Client: The target is a zinc-binding domain-containing protein from Sphingomonadales, and the site mixes proline-rich and aromatic loops with hydrophobic strand residues and scattered charges. How can a nanobody cover the greasy parts while keeping the polar groups satisfied?

Target sequence: MKQPPFGWIPGRENYMPLRTLFDCALYKVNLRVTCKACDHSRVVDAPGLWWLAERKRWDQDIRTFSRRFYCGECWRKRRFVVRNVKVIQSQEEAEGPLLPGPDKREWKARLSRYRA

Starting nanobody: QVQLQESGGGLVQPGGSLRLSCIASGRTSIIDAMGWFRQVPGKERTFVSGIWLDDDTTYYVNSVKGRFTISRDRAKNTVYLQMNSLKPEDTAVYYCAAENEELREIYWGQGTQVTVSS

Predicted complex (target, then binder):
């Protein structure tokens, strides 16, 4: 099923396009990462990546963060590090175990800061 | 890089119709999707409708389904929004938008006013 453009999520009429990993956590949206060299594709746990980036104090802009990805398939088969990837929003379930998230208190604090 | 120009807005009575047009120019080859947003003064811009340019798959916010139709002219880099059965709550500035999905960039037009009033 093709995802809606502009980061729009059906049933949520007042959406703006998602720009940050925090937006991914808020709206429970993942990222599909596709290697431009070998076309291998994987859906990653973007809400979990938000919490990791929060703890590491990394830039949470999706474009900037996307430079941290590399193609695991190219590394596994050819031992090349390929970072030329396409990153798009996805409603699909993340592949593999989910990353640790914040507890309820931490989440509430972050949500309150976002709305302020 | 990408420039969008809307047209077709205006004043119309409830139940009336308007057709918005948006012409894309510049580096149009990088555009993956086009669509329409609208904004009421004092509120954020919100999604109305969108279309993927590779296969013409369309999407609509629930409040406009059955009344609005997005379409495009492949030869003219133009997207349209046919708005039927207009209601006062459709009153807004309508913005054409174009998306490069890979870069997560959205390009905006200047907006065109649609006013639905008795």
């Amino acid at each position: 099923m093709k995802q809606p453009p502009f980061g729009w999520i059906p049933g949520r009429e007042n959406y703006m396009p998602l720009r940050t990993l925090f937006d991914c956590a808020l709206y429970k949206v993942n990222l599909r990462v596709t290697c431009k060299a070998c076309d291998h594709s994987r859906v990653v746990d973007a809400p979990g990546l938000w919490w990791l980036a929060e703890r590491k104090r990394w830039d949470q802009d999706i474009r900037t963060f996307s430079r941290r990805f590399y193609c695991g398939e190219c590394w596994r088969k050819r031992r090349f590090v390929v970072r030329n990837v396409k990153v798009i929003q996805s409603q699909e379930e993340a592949e593999g175990p989910l990353l640790p998230g914040p507890d309820k208190r931490e989440w509430k604090a972050r949500l309150s800061r976002y709305r302020a | 890089q990408v420039q969008l120009q809307e047209s077709g807005g205006g004043l119309v009575q409830p139940g009336g119709s308007l057709r918005l047009s948006c012409i894309a120019s510049g580096r149009t080859s990088i555009i993956d999707a086009m669509g329409w947003f609208r904004q009421v003064p004092g509120k954020e811009r919100t999604f109305v409708s969108g279309i993927w340019l590779d296969d013409d798959t369309t999407y609509y916010v629930n409040s406009v389904k059955g009344r609005f139709t997005i379409s495009r002219d492949r030869a003219k880099n133009t997207v349209y929004l046919q708005m039927n059965s207009l209601k006062p709550e459709d009153t807004a500035v309508y913005y054409c938008a174009a998306e490069n999905e890979e870069l997560r960039e959205i390009y905006w037009g200047q907006g065109t006013q649609v006013t639905v009033s008795s």

Consultant: The structures and binding effects are all computed, not measured, and may be mistaken. Numbering is sequential along each chain, not by an antibody scheme. Each step modifies the template, meaning the best design so far. The starting nanobody has no reliably predicted pose.

Client: What does D to N at position 54 do?

Consultant: The predicted effect is neutral, so the template stays. Removing this CDR2 charge leaves the binder's placement just as uncertain.

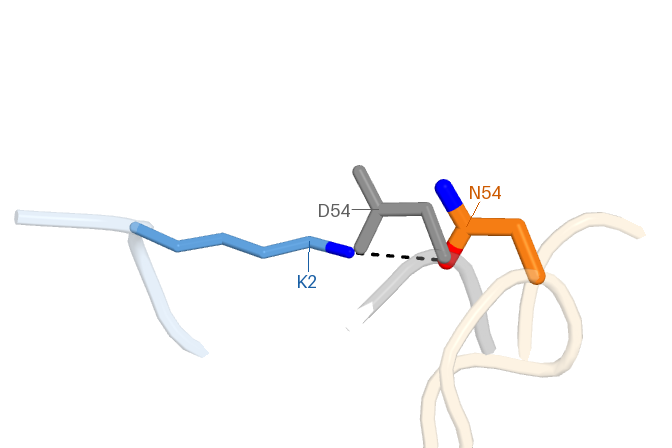
D to N at position 54, with the old side chain gray, the new one orange and target K2 blue. The close-ups each come from a single predicted structure, whose polar contacts are dashed; only those that persist from model to model count as bonds in the text.

Client: And W to R at position 52?

Consultant: Essentially no change is predicted, and W52 stays. Trading an aromatic ring for a positive charge in CDR2 still gives no dependable pose.

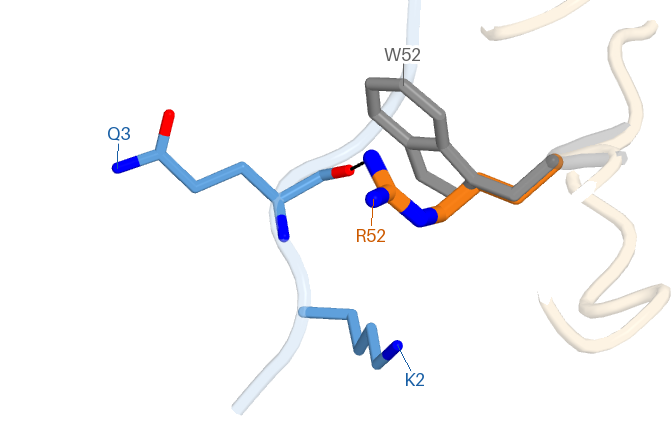
W to R at position 52, with target K2 and Q3.

Client: What about A to P at position 97, L to Y at 103 and R to F at 104?

Consultant: The predicted effect is strongly positive, and this becomes the template. A pose emerges with these CDR3 substitutions: F104 nestles against target L31, I62, V87, I88 and Q89, P97 rests on target F6, and Y103 grazes target R63. A phenyl ring plausibly suits that hydrophobic patch better than charged arginine, but the credit belongs to all three together.

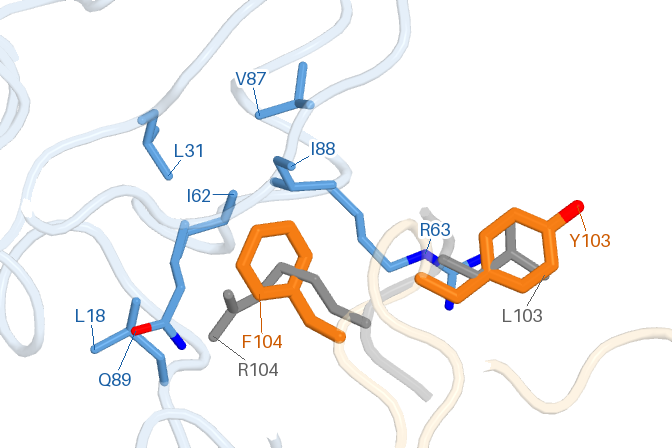
R to F at position 104 and L to Y at 103, with target L31, I62, R63 and V87.

Client: Y to H at position 59, E to D at 102 and I to H at 106?

Consultant: A large negative effect is predicted. In the template, Y59 hydrogen-bonds to the backbone of target K2 and Q3, E102 forms a salt bridge with target K36, and I106 lies against target F6 and Y15. The variant cannot be placed reliably, so the culprit is unclear.

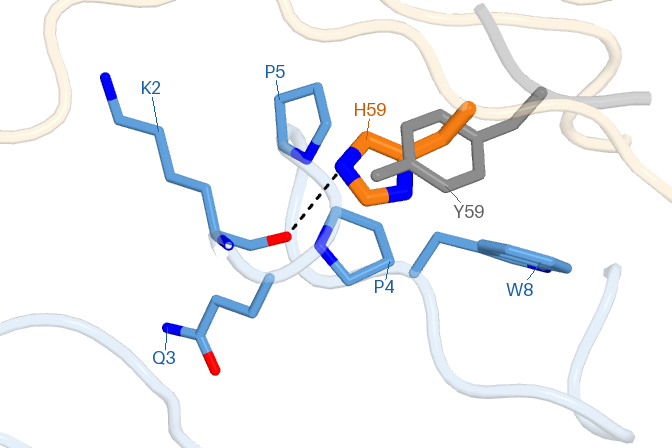
Y to H at position 59, with target K2 through P5 and W8.

Client: G to A at positions 35 and 50, with E to S at 99?

Consultant: Here the predicted effect is negative. A35 and A50 press on target F6 and P5 respectively, which the glycines only brush. S99 still touches F6 but loses E99's hydrogen bond to its backbone, while binder E101 takes up such a bond and leaves target I88. Closer contact may mean crowding here.

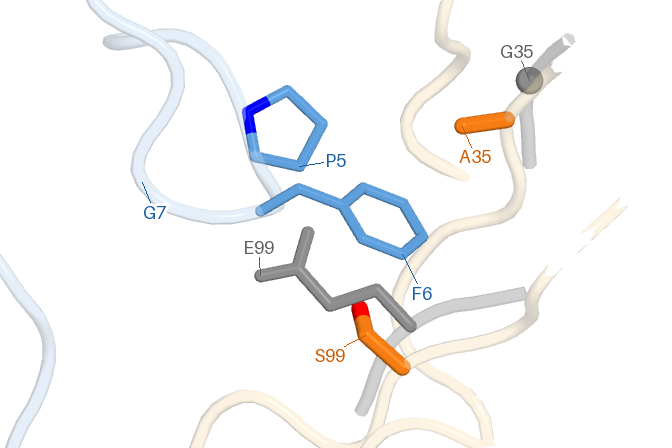
E to S at position 99 and G to A at 35, with target P5, F6 and G7.

Client: A to G at position 98 alone?

Consultant: Its predicted effect is strongly negative. Either residue only skims target F6. Elsewhere, binder A33 and W52 gain contacts, and Y59 loses its hydrogen bond to target Q3. Glycine may loosen CDR3, but the contacts hardly explain so large a drop.

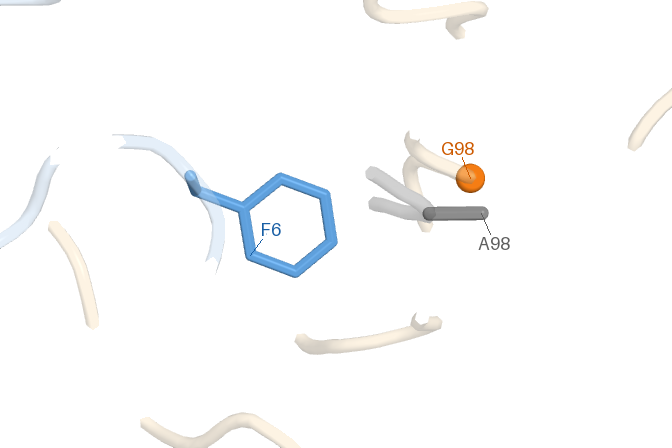
A to G at position 98, with target F6.

Client: A to T at position 33 and G to S at 35?

Consultant: The pair has a large negative predicted effect. A33 sits on target P5 and G35 beside target F6, whereas the variant has no trustworthy pose. Larger, polar side chains in CDR1 may fit poorly against those rings.

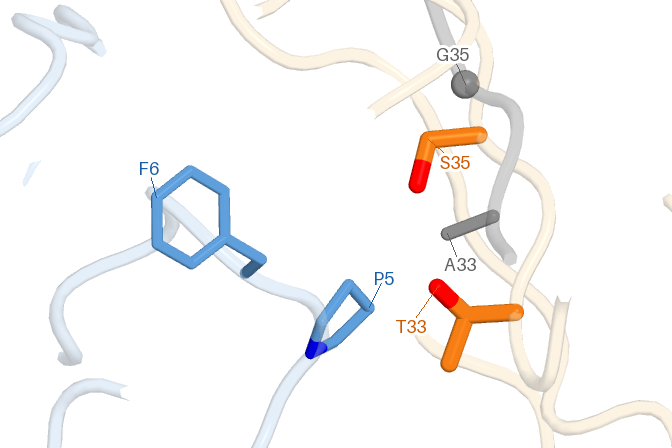
A to T at position 33 and G to S at 35, with target P5 and F6.

Client: M to V at position 34, G to L at 35 and Y to W at 103?

Consultant: The prediction is strongly negative. M34 and G35 lightly touch target F6, and Y103 target R63, yet replacing them leaves the pose unresolved. Crowding by leucine is one possible cause.

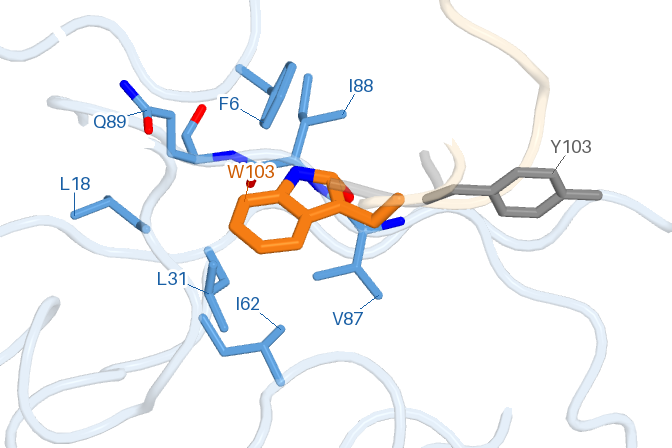
Y to W at position 103, with target F6, L18, L31 and I62.

Client: A to V at position 33, A to I at 98 and Y to E at 103?

Consultant: Again the predicted effect is large and negative, with no credible pose. The alanines adjoin target P5 and F6, where branched side chains may lack room, though the new charge could also matter.

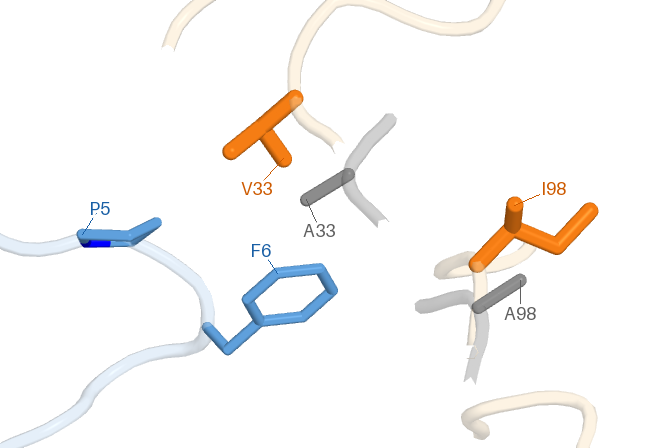
A to V at position 33 and A to I at 98, with target P5 and F6.

Client: Y to F at position 59, E to R at 99 and Y to G at 103?

Consultant: Together they have a strongly negative predicted effect. Y59 and E99 both hydrogen-bond to the target backbone, and the variant's placement is uncertain. The lost hydroxyl, reversed charge or added flexibility could each contribute.

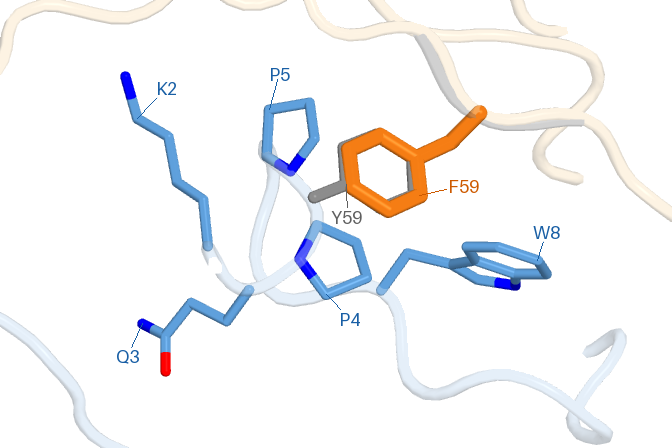
Y to F at position 59, with target K2 through P5 and W8.

Client: What happens with E to Y at position 105?

Consultant: The predicted effect is sharply negative. E105 forms a salt bridge with target R63, which uncharged tyrosine cannot replace, and no convincing pose remains.

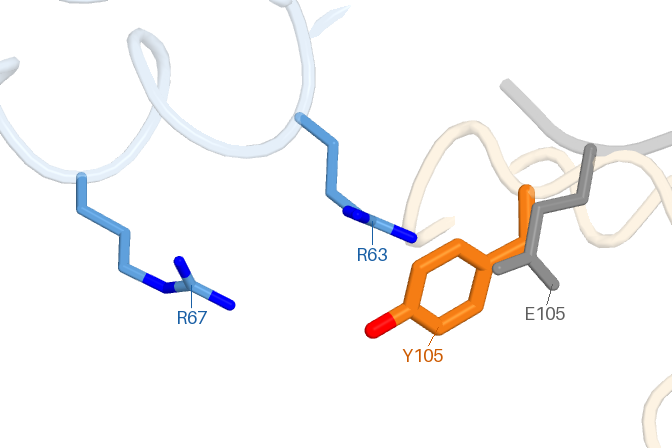
E to Y at position 105, with target R63 and R67.

Client: And E to Q at position 105?

Consultant: That has a negative predicted effect, though a smaller one. The bridge to R63 disappears and the binder shifts, bringing Q105 onto target L98 and pairing E99 with target K28. Since glutamine nearly matches glutamate in size, the charge seems to be what counts.

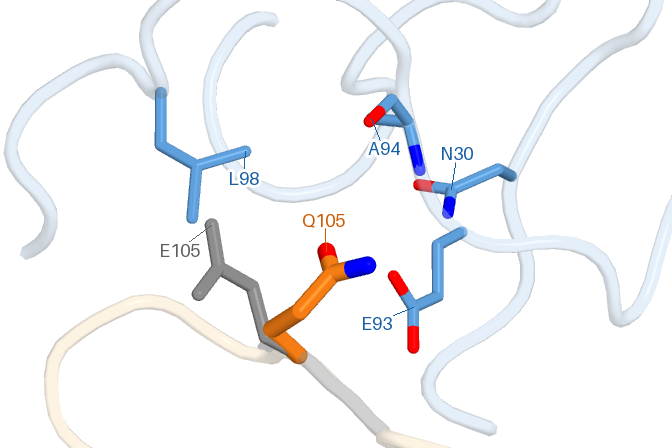
E to Q at position 105, with target N30, E93, A94 and L98.

Client: G to V at position 35?

Consultant: A strongly negative effect is predicted, so the template is still the one from step three. With valine replacing the glycine beside target F6, the pose becomes unreliable, suggesting too little room.

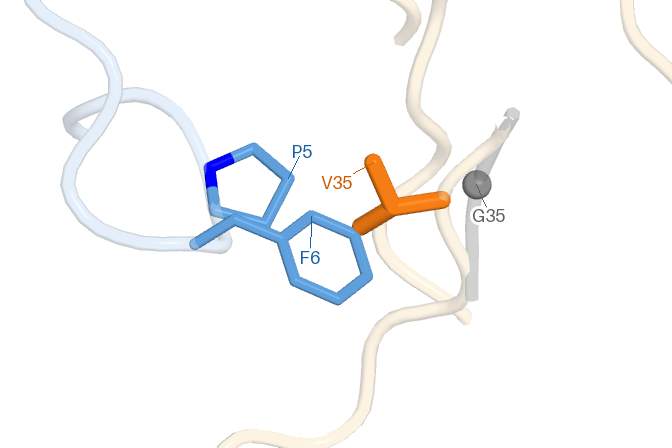
G to V at position 35, with target P5 and F6.

Client: I to D at position 106?

Consultant: The predicted effect is large and positive, giving a new template. D106 keeps isoleucine's contacts with target F6 and Y15 and adds a hydrogen bond to Y15. Framework residues R45 and F47 gain backbone-to-backbone hydrogen bonds with target Y15 and E13 respectively, although Y59 loses its bond to target Q3. A carboxylate is a good partner for a tyrosine hydroxyl and may help seat this target loop.

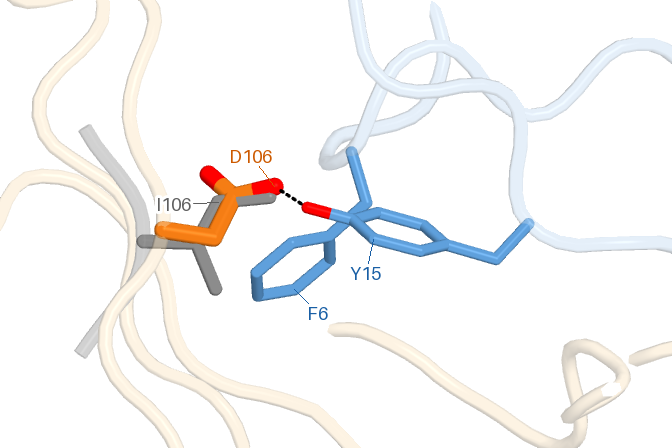
I to D at position 106, with target F6 and Y15.

Client: D to G at position 54, Y to T at 59 and F to L at 104?

Consultant: This step's predicted effect is strongly negative. It removes D54's salt bridge to target K2, Y59's ring from target P4, P5 and W8, and F104's ring from the hydrophobic patch. No clear pose survives, and the blame cannot be divided.

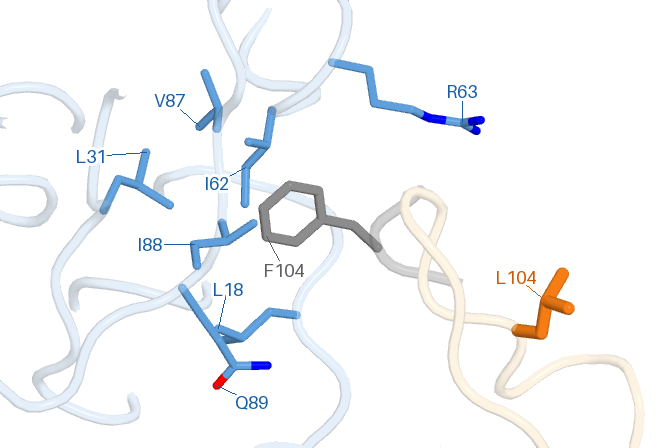
F to L at position 104, with target L18, L31, I62 and V87.

Client: A to G at position 98 with E to M at 99?

Consultant: The predicted effect is positive, and both enter the template. M99 gives up glutamate's hydrogen bond to the target F6 backbone but covers P5 as well as F6. G98 still only skims F6, and binder W108 gains a hydrogen bond to target Y15. Flexible, nonpolar methionine plausibly suits those rings. However, it is never tried alone, and G98's earlier poor result comes on a different template.

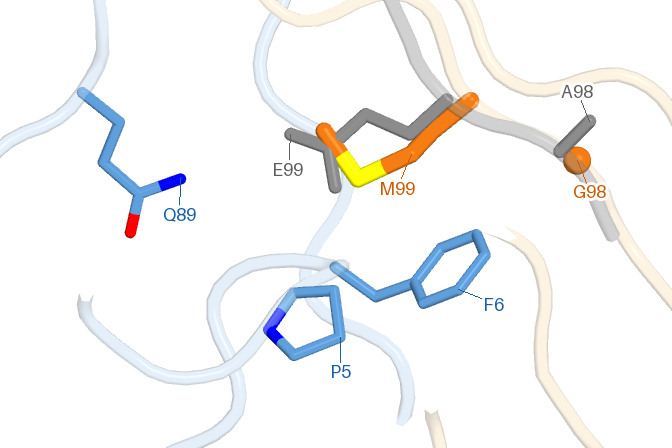
E to M at position 99 and A to G at 98, with target P5, F6 and Q89.

Client: G to F at position 35?

Consultant: Its predicted effect is heavily negative, and the template stays. The binder no longer docks convincingly, probably because a ring, like valine, overfills the space by target F6.

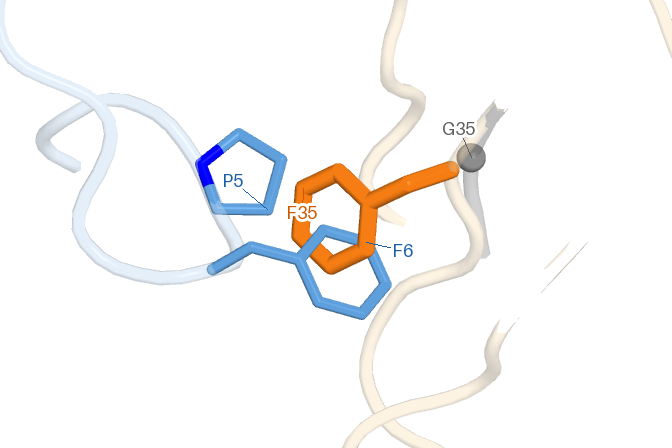
G to F at position 35, with target P5 and F6.

Client: Which design is best overall?

Consultant: The one carrying P97, G98, M99, Y103, F104 and D106, all in CDR3. It has a confidently modelled interface and is predicted to bind far better than the start.

Final sequence: QVQLQESGGGLVQPGGSLRLSCIASGRTSIIDAMGWFRQVPGKERTFVSGIWLDDDTTYYVNSVKGRFTISRDRAKNTVYLQMNSLKPEDTAVYYCPGMNEEYFEDYWGQGTQVTVSS

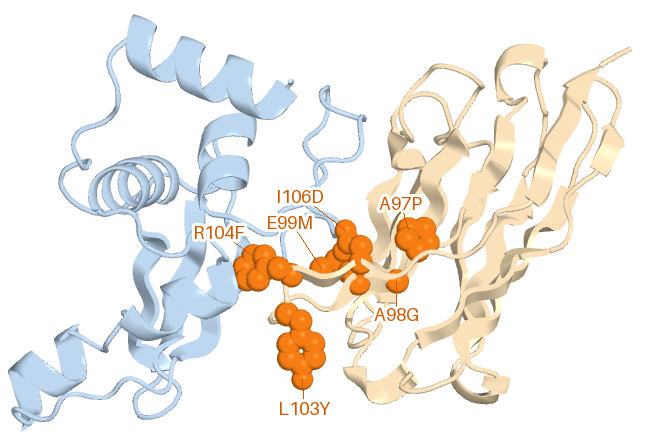
The final complex, with the target pale blue, the binder pale orange and side chains that differ from the start as orange spheres.

Client: So what does this target want from a binder?

Consultant: The predictions favor nonpolar cover: F104 on the patch around target L31, I62 and V87, P97 on target F6, and M99 across P5 and F6. They also favor keeping Y59 along the target's N-terminal loop, though all these preferences come from grouped substitutions.

Single substitutions support D106 as a hydrogen-bond partner for target Y15, and a negative charge at 105 facing target R63. In the model, acidic D54 and E102 also pair with target K2 and K36, while the framework holds target E13 through Y15.

The predictions argue against neutralizing E105, introducing G98 on its own, or adding bulk in CDR1 near target P5 and F6. They favor keeping position 33 small and, more clearly, leaving glycine at 35.